User: What is the target?

Reply: It is nucleoside 2-deoxyribosyltransferase, an enzyme that transfers deoxyribose between bases. The chain here may be just one domain of it.

User: These are the sequences, each numbered sequentially rather than by an antibody scheme.

Target: MKVIYPTNPIDVQGIKIFLAGTIDMGNSTDWQQKIIDDFQDLYKEREIVILNPRRDNWDSSWIQSIENKQFNDQVNWELDALEKSDFIIMFFDKNSKSPISLLELGLFADSGKMLVCCEEGFWRKGNIDIVCKRKGIPTFKTLDDLIKALKIKIN

Starting nanobody: EVQLVESGGGLVQPGGSLRLSCAASGVTSSNSLMGWFRQAPGKGREFVATHVSRGSIRRTNYADSVKGRFTISRDNAGNSVYLQMNSLRAEDTAVYYCLFIYGPLSSSSGPFEYWGQGTQVTVSS

Modelled complex:
Amino acid sequence: MKVIYPTNPIDVQGIKIFLAGTIDMGNSTDWQQKIIDDFQDLYKEREIVILNPRRDNWDSSWIQSIENKQFNDQVNWELDALEKSDFIIMFFDKNSKSPISLLELGLFADSGKMLVCCEEGFWRKGNIDIVCKRKGIPTFKTLDDLIKALKIKIN
Amino acid sequence: EVQLVESGGGLVQPGGSLRLSCAASGVTSSNSLMGWFRQAPGKGREFVATHVSRGSIRRTNYADSVKGRFTISRDNAGNSVYLQMNSLRAEDTAVYYCLFIYGPLSSSSGPFEYWGQGTQVTVSS
């Protein structure tokens, strides 16, 4: 199993899984690391590639503008990773607003490769549930349930 | 309630064979993963073999350490999984656990995950 972070190359062999969704800069649970840990022991001998947009070397002082090279490069990497992935895992933390994850849900709703976990209490859960139902996107009550389904789908 | 019933463990000499069985009761098979994991004393749980059933897809996977020696199979009803272990080595000594994950891949009911209690395999002269 391999984990790839921004802005490293993503044209590698293997089943590519993009970890979309909430990235909190506070004390929230690192749900991306939970998925990585769960898969590492089961799939160390499989060609599994985790595309993780959450990196420790993100500089929050970067101006979030198309004119900022570092920001622009990361956003393009994330869009490329979404397009090239075999599965998109999208998690909405109930304590977050996640505006970029909402944008990405809309952009990739027709892709046929999304699995969504939106926690009860997320401020726009109703909108997400309705969109996912209309688009035939699988939804799960917990991240653990999503992981179990993904294990069946990958194998 | 789903129950996993494991059998076939025991003591065997190096080079010998054992067949482990795991039967799941209380389910109608659909999309599912069944498999075997093992834990040696003082080590973490490691992957041995899996069998996936998903629509028309049937796929097996093996740890490199057991390829060519172990064969996973599943009955036609899909609720029992077997592990044929040949050419056993001392390194294969472990508690072997059955795993069963099944359920809808596109609903809010969630899939279900069950582990057996384990069966001891001891390879010793």

Where is the site?

Reply: It covers the target's last helix, the loop before it and the chain's end, plus a patch around Leu42. All structures and outcomes here are computed predictions, with nothing measured in a lab.

User: The first candidate changes the binder's asparagine 31 to glycine and leucine 33 to isoleucine, both in CDR1. How does it fare?

Reply: It ranks lower than the start, which remains the working design. Neither has a reliable pose, so contacts cannot explain the difference.

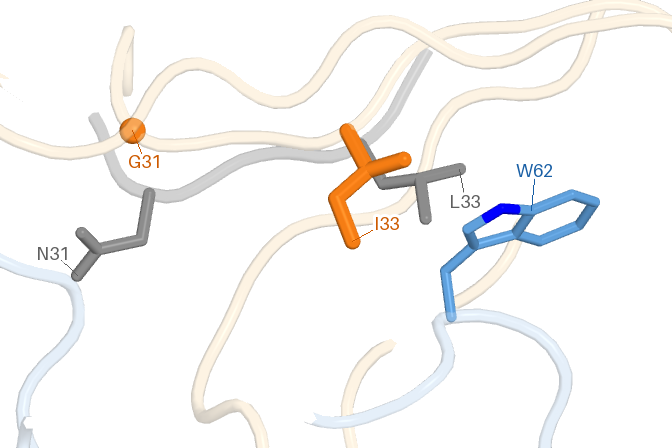
Asparagine 31 to glycine and leucine 33 to isoleucine with target Trp62, showing old side chains in gray, new ones in orange and target residues in blue. Each close-up shows one of several predicted models, with close polar atoms joined by dashes; a bond that most other predictions lack is treated as absent in the text.

User: What about arginine 54 to tyrosine, in CDR2?

Reply: Predicted affinity rises sharply, and this becomes the working design. The binder now settles into a definite pose, with Tyr54 against target Ile152. An aromatic ring plausibly suits that hydrophobic residue better than a positive charge does, especially with target lysines on either side.

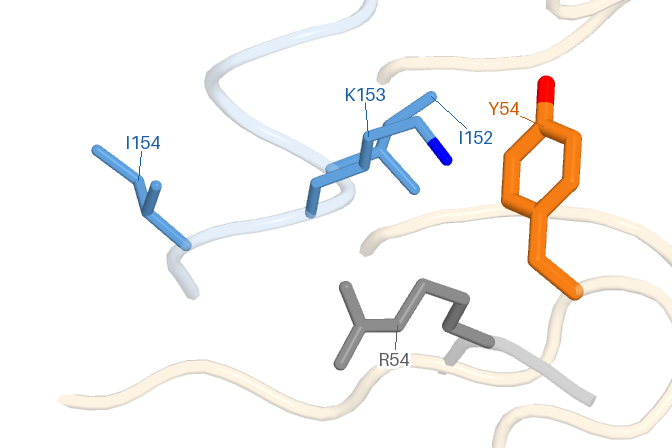
Arginine 54 to tyrosine, with target Ile152, Lys153 and Ile154.

User: And serine 106 to alanine with glutamate 113 to valine, in CDR3?

Reply: The pair ranks far lower and is dropped. Binder Ser106 lay against target Pro138, while Glu113 rested on target Lys148 and formed a salt bridge with Lys151. Now the pose is uncertain. Losing the charge pair is a plausible cause, but neither substitution is tested alone.

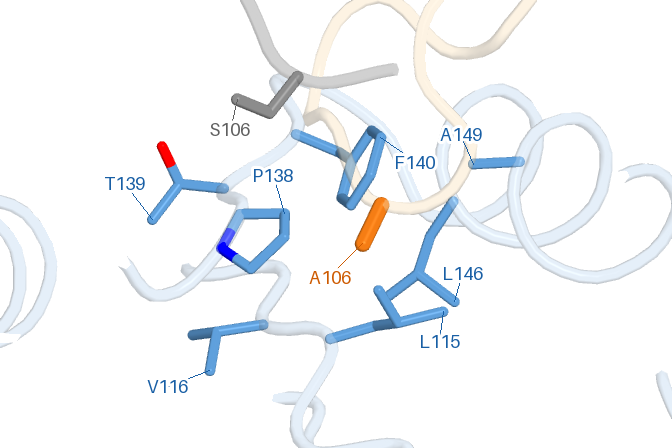
Serine 106 to alanine, overlaid on the earlier pose, with target Pro138, Thr139 and Phe140.

User: What does glycine 110 to serine do in CDR3?

Reply: It comes out far behind in the prediction and is not kept. Gly110 only grazed target Phe140 and Asp145, yet with serine no dependable pose remains. This version of the loop may need glycine's backbone freedom.

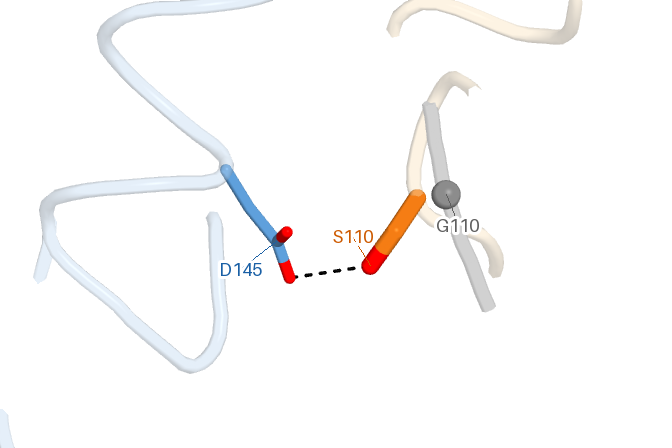
Glycine 110 to serine, with target Asp145.

User: How about asparagine 31 to isoleucine, in CDR1?

Reply: This one ranks higher and becomes the working design. Neither side chain makes lasting contact with the target, but neighboring binder Ser32 now lies against target Ile152. The benefit is probably indirect, through the shape of CDR1.

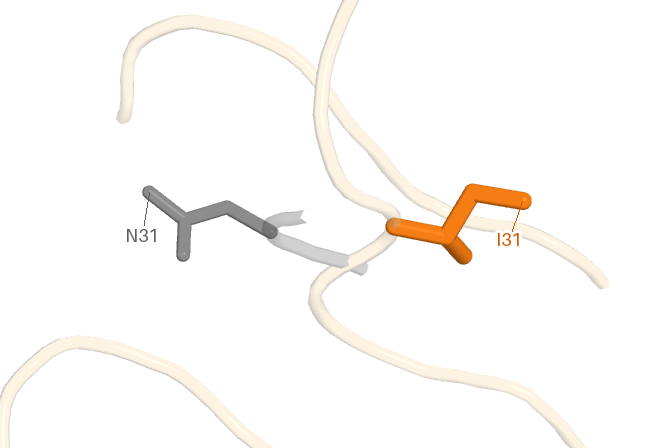
Asparagine 31 to isoleucine, with no target residue close enough to draw.

User: What happens with tyrosine 54 to phenylalanine?

Reply: Predicted affinity falls steeply, so tyrosine stays. The ring leaves target Ile152 for Phe87 and Lys113. Binder Leu105 also loses target Ile152, and binder Ser106 loses its hydrogen bond to the target's Thr139 backbone. Only a hydroxyl is removed, so that group seems to help set the pose, though no specific partner for it is evident.

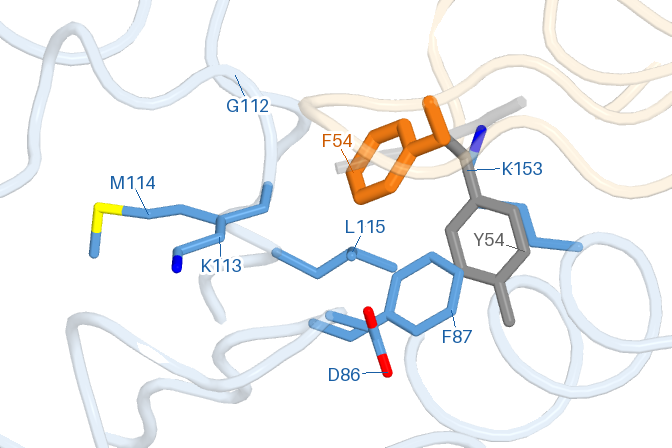
Tyrosine 54 to phenylalanine, with target Phe87, Lys113 and Leu115.

User: And arginine 59 to valine, also in CDR2?

Reply: It is much less likely to bind, by the model, and is discarded. Arg59 hydrogen-bonded to the backbone of target Ile152, Lys153 and Asn155, and leaned on Asn155. Arginine's long reach and multiple donors suit the exposed carbonyls where a helix ends. Valine offers neither, which probably explains why the pose becomes unreliable.

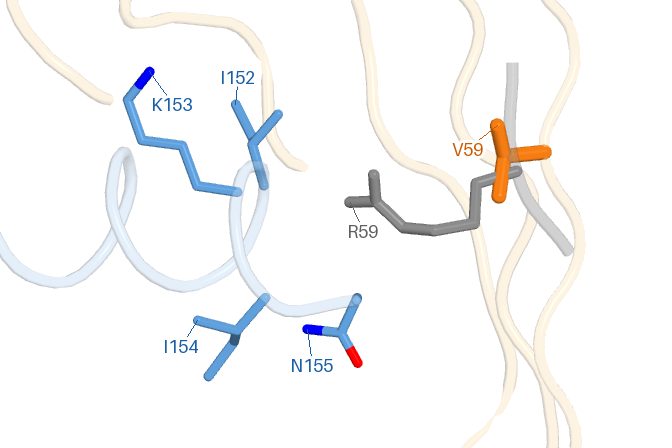
Arginine 59 to valine, overlaid on the earlier pose, with target Ile152, Lys153 and Asn155.

User: Next is leucine 33 to lysine in CDR1, with glycine 110 to alanine in CDR3.

Reply: That candidate ranks far lower and is set aside. Binder Leu33 sat against target Ile152 and Asn155, and Gly110 brushed target Phe140 and Asp145. No clear pose survives. Either a charge beside the target's isoleucine or a stiffer CDR3 could be responsible.

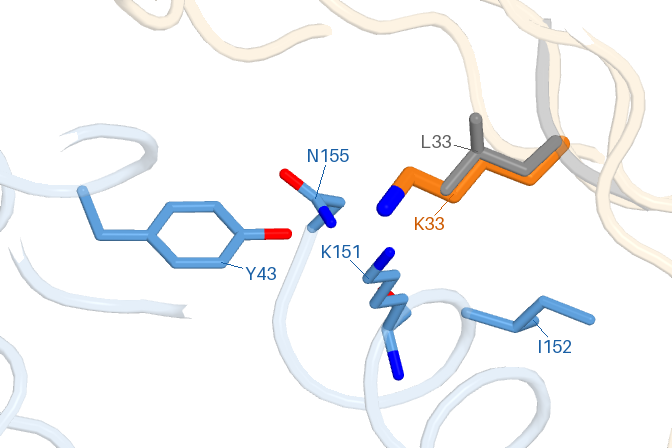
Leucine 33 to lysine, overlaid on the earlier pose, with target Ile152 and Asn155.

User: What of threonine 50 to histidine with tyrosine 54 to valine, both in CDR2?

Reply: Together they land far behind in the prediction, and neither is kept. Binder Thr50 touched target Asn155 and Tyr54 covered target Ile152, but the model now cannot place the binder with confidence. Histidine may crowd the target's end, or valine may be too short.

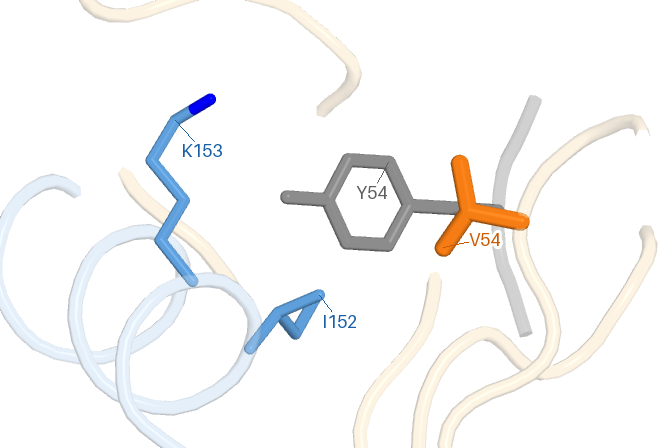
Tyrosine 54 to valine, overlaid on the earlier pose, with target Ile152 and Lys153.

User: And serine 56 to aspartate, in CDR2?

Reply: Predicted affinity is essentially unchanged, so the working design stands. Neither residue has a stable contact with the target. Binder Ser107 gains a backbone hydrogen bond with target Thr139, without evident benefit.

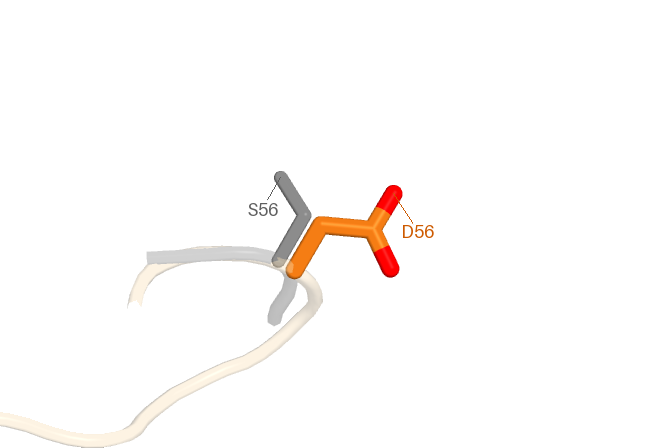
Serine 56 to aspartate, with no target residue close enough to draw.

User: What about glycine 110 to serine together with proline 111 to valine, in CDR3?

Reply: The pair comes out ahead in the prediction and becomes the working design. Binder Ser110 lightly touches target Lys141 and Asp145, where glycine grazed Phe140 and Asp145. Binder Val111 keeps proline's contacts with target Phe140, Asp145 and Lys148, gives up Ala149, and adds hydrogen bonds from its backbone to Asp145 and Lys148.

The loop also rearranges. Binder Leu105 meets target Phe140, and Ser106 and Ser108 pair backbone to backbone with target Thr139, while Ser106 gives up its earlier bond there and its contact with target Pro138.

Removing proline frees a backbone NH and may let the loop accommodate the serine that fared poorly before. Valine is never tested alone, though, and Ile31 has arrived since, so the credit is uncertain.

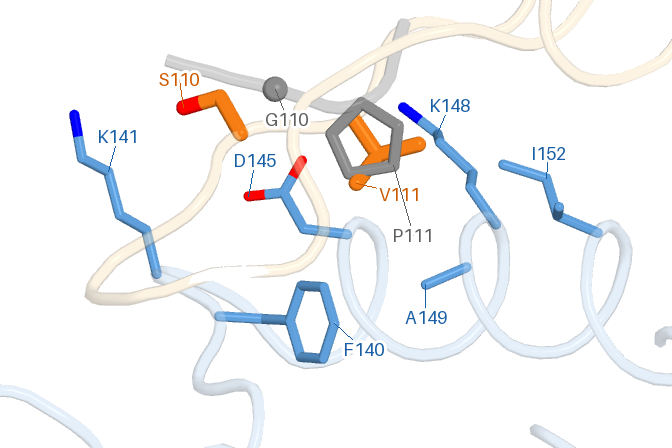
Glycine 110 to serine and proline 111 to valine, with target Phe140, Lys141, Asp145 and Lys148.

User: How does valine 52 to arginine do, in CDR2?

Reply: It ranks far lower and is rejected. Val52 nestled against target Asn155, and with arginine the pose is ill-defined. A long, charged side chain probably fits badly where a compact one sat.

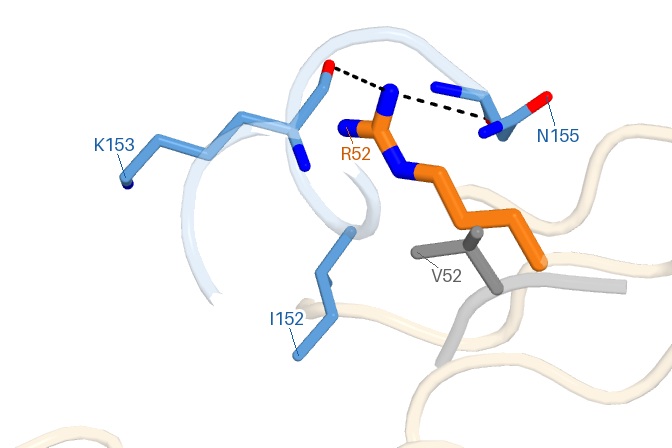
Valine 52 to arginine, with target Ile152, Lys153 and Asn155.

User: And valine 111 to tyrosine?

Reply: Predicted affinity falls a long way, so valine stays. Tyr111 keeps valine's contacts and adds target Ala149 and Ile152. However, binder Leu105 loses target Phe140 and Ala149, and the binder's framework Phe47 loses target Tyr43. The larger ring appears to gain its contacts by displacing others.

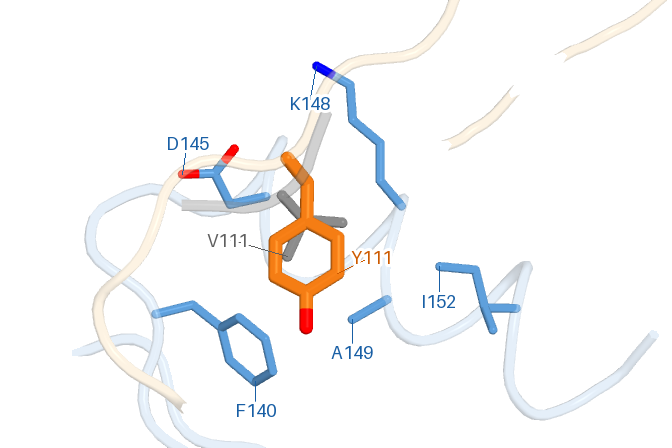
Valine 111 to tyrosine, with target Phe140, Ala149 and Ile152.

User: What about tyrosine 54 to aspartate with arginine 59 to glutamine?

Reply: The model finds this far less likely to bind, and it is not carried forward. No trustworthy pose remains to replace Tyr54's contact with target Ile152 or Arg59's bonds to the target backbone. Aspartate is a poor hydrophobic partner and glutamine is shorter and uncharged, so either could matter.

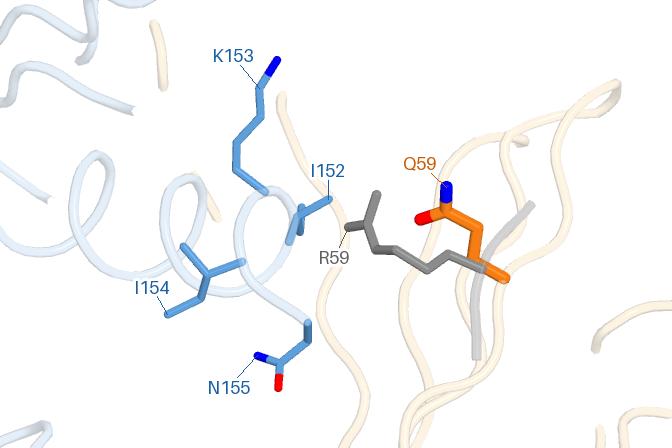
Arginine 59 to glutamine, overlaid on the earlier pose, with target Ile152, Lys153 and Asn155.

User: And threonine 50 to isoleucine?

Reply: It ranks far lower, and threonine is retained. Both residues touch target Asn155, but binder Phe47 loses target Tyr43. Extra bulk or the missing hydroxyl may shift the framework, though the contacts only partly explain so large a drop.

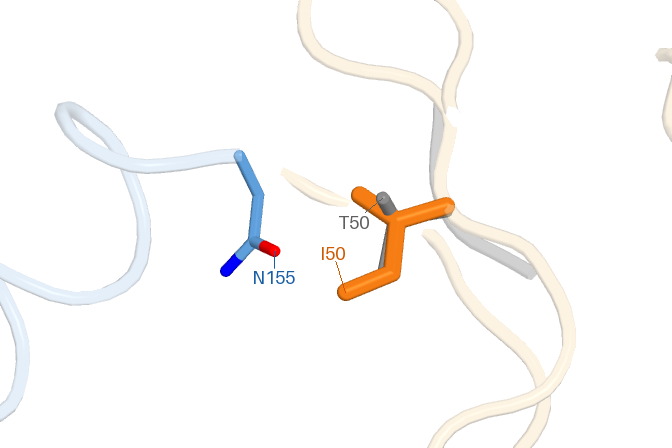
Threonine 50 to isoleucine, with target Asn155.

User: What happens with serine 32 to tyrosine in CDR1, plus threonine 50 to histidine in CDR2?

Reply: This candidate falls far behind in the prediction and is dropped. Binder Ser32 lay against target Ile152, and Thr50 against target Asn155. With both enlarged, the pose is unresolved. Crowding is plausible, but cannot be pinned on either one.

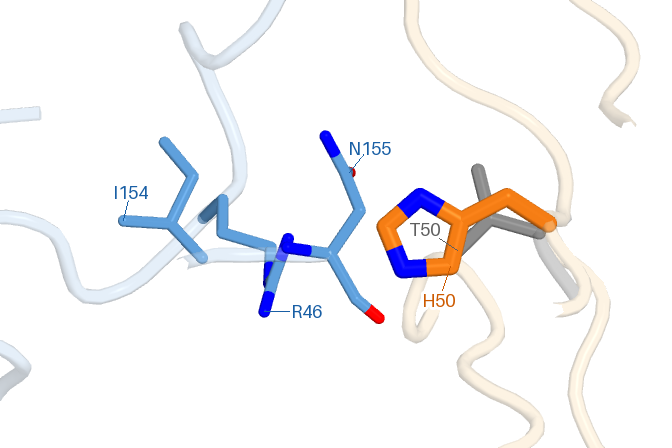
Threonine 50 to histidine, overlaid on the earlier pose, with target Arg46, Ile154 and Asn155.

User: And leucine 105 to phenylalanine, in CDR3?

Reply: It ranks about level, so leucine stays. Phe105 keeps leucine's contacts with target Phe140 and Ala149 and also reaches Leu115, Pro138, Ile152 and Lys153. This largely hydrophobic patch seems to accept either side chain, and the wider contact brings no predicted gain.

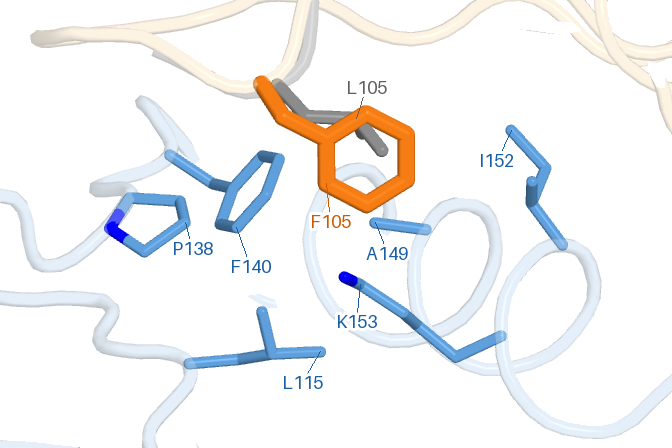
Leucine 105 to phenylalanine, with target Leu115, Pro138, Phe140, Ala149 and Ile152.

User: Which design is best overall?

Reply: The one combining asparagine 31 to isoleucine, arginine 54 to tyrosine, glycine 110 to serine and proline 111 to valine. It ranks far higher than the start, and its predicted interface is confident.

Final nanobody: EVQLVESGGGLVQPGGSLRLSCAASGVTSSISLMGWFRQAPGKGREFVATHVSYGSIRRTNYADSVKGRFTISRDNAGNSVYLQMNSLRAEDTAVYYCLFIYGPLSSSSSVFEYWGQGTQVTVSS

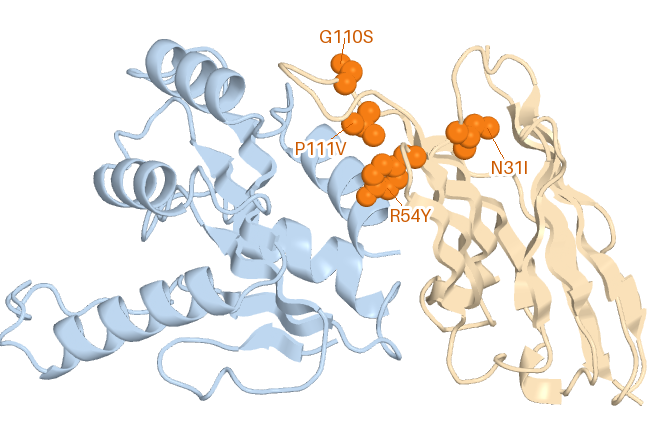
The whole final complex, with the target pale blue, the binder pale orange and side chains that differ from the start as orange spheres.

User: So what does this target want from a binder?

Reply: The predictions favor surrounding target Ile152 with binder Tyr54, Leu33, Ile101 and the small Ser32, with Ile31 apparently helping indirectly. At the target's Asn155 end, they favor Arg59 bonding to the backbone, flanked by compact Thr50 and Val52.

In CDR3, they favor leucine or phenylalanine at 105 over target Phe140, serines at 106, 108 and 109 pairing their backbones with target Thr139, and Ser110 together with Val111 near target Asp145. Binder Glu113 supplies a negative charge for target Lys151, while framework Phe37, Arg45 and Phe47 hold the target's Leu42 patch.

In the binder, they argue against removing Tyr54's hydroxyl, replacing Arg59, enlarging positions 50 or 52, putting tyrosine at 111, or replacing Gly110 while Pro111 remains.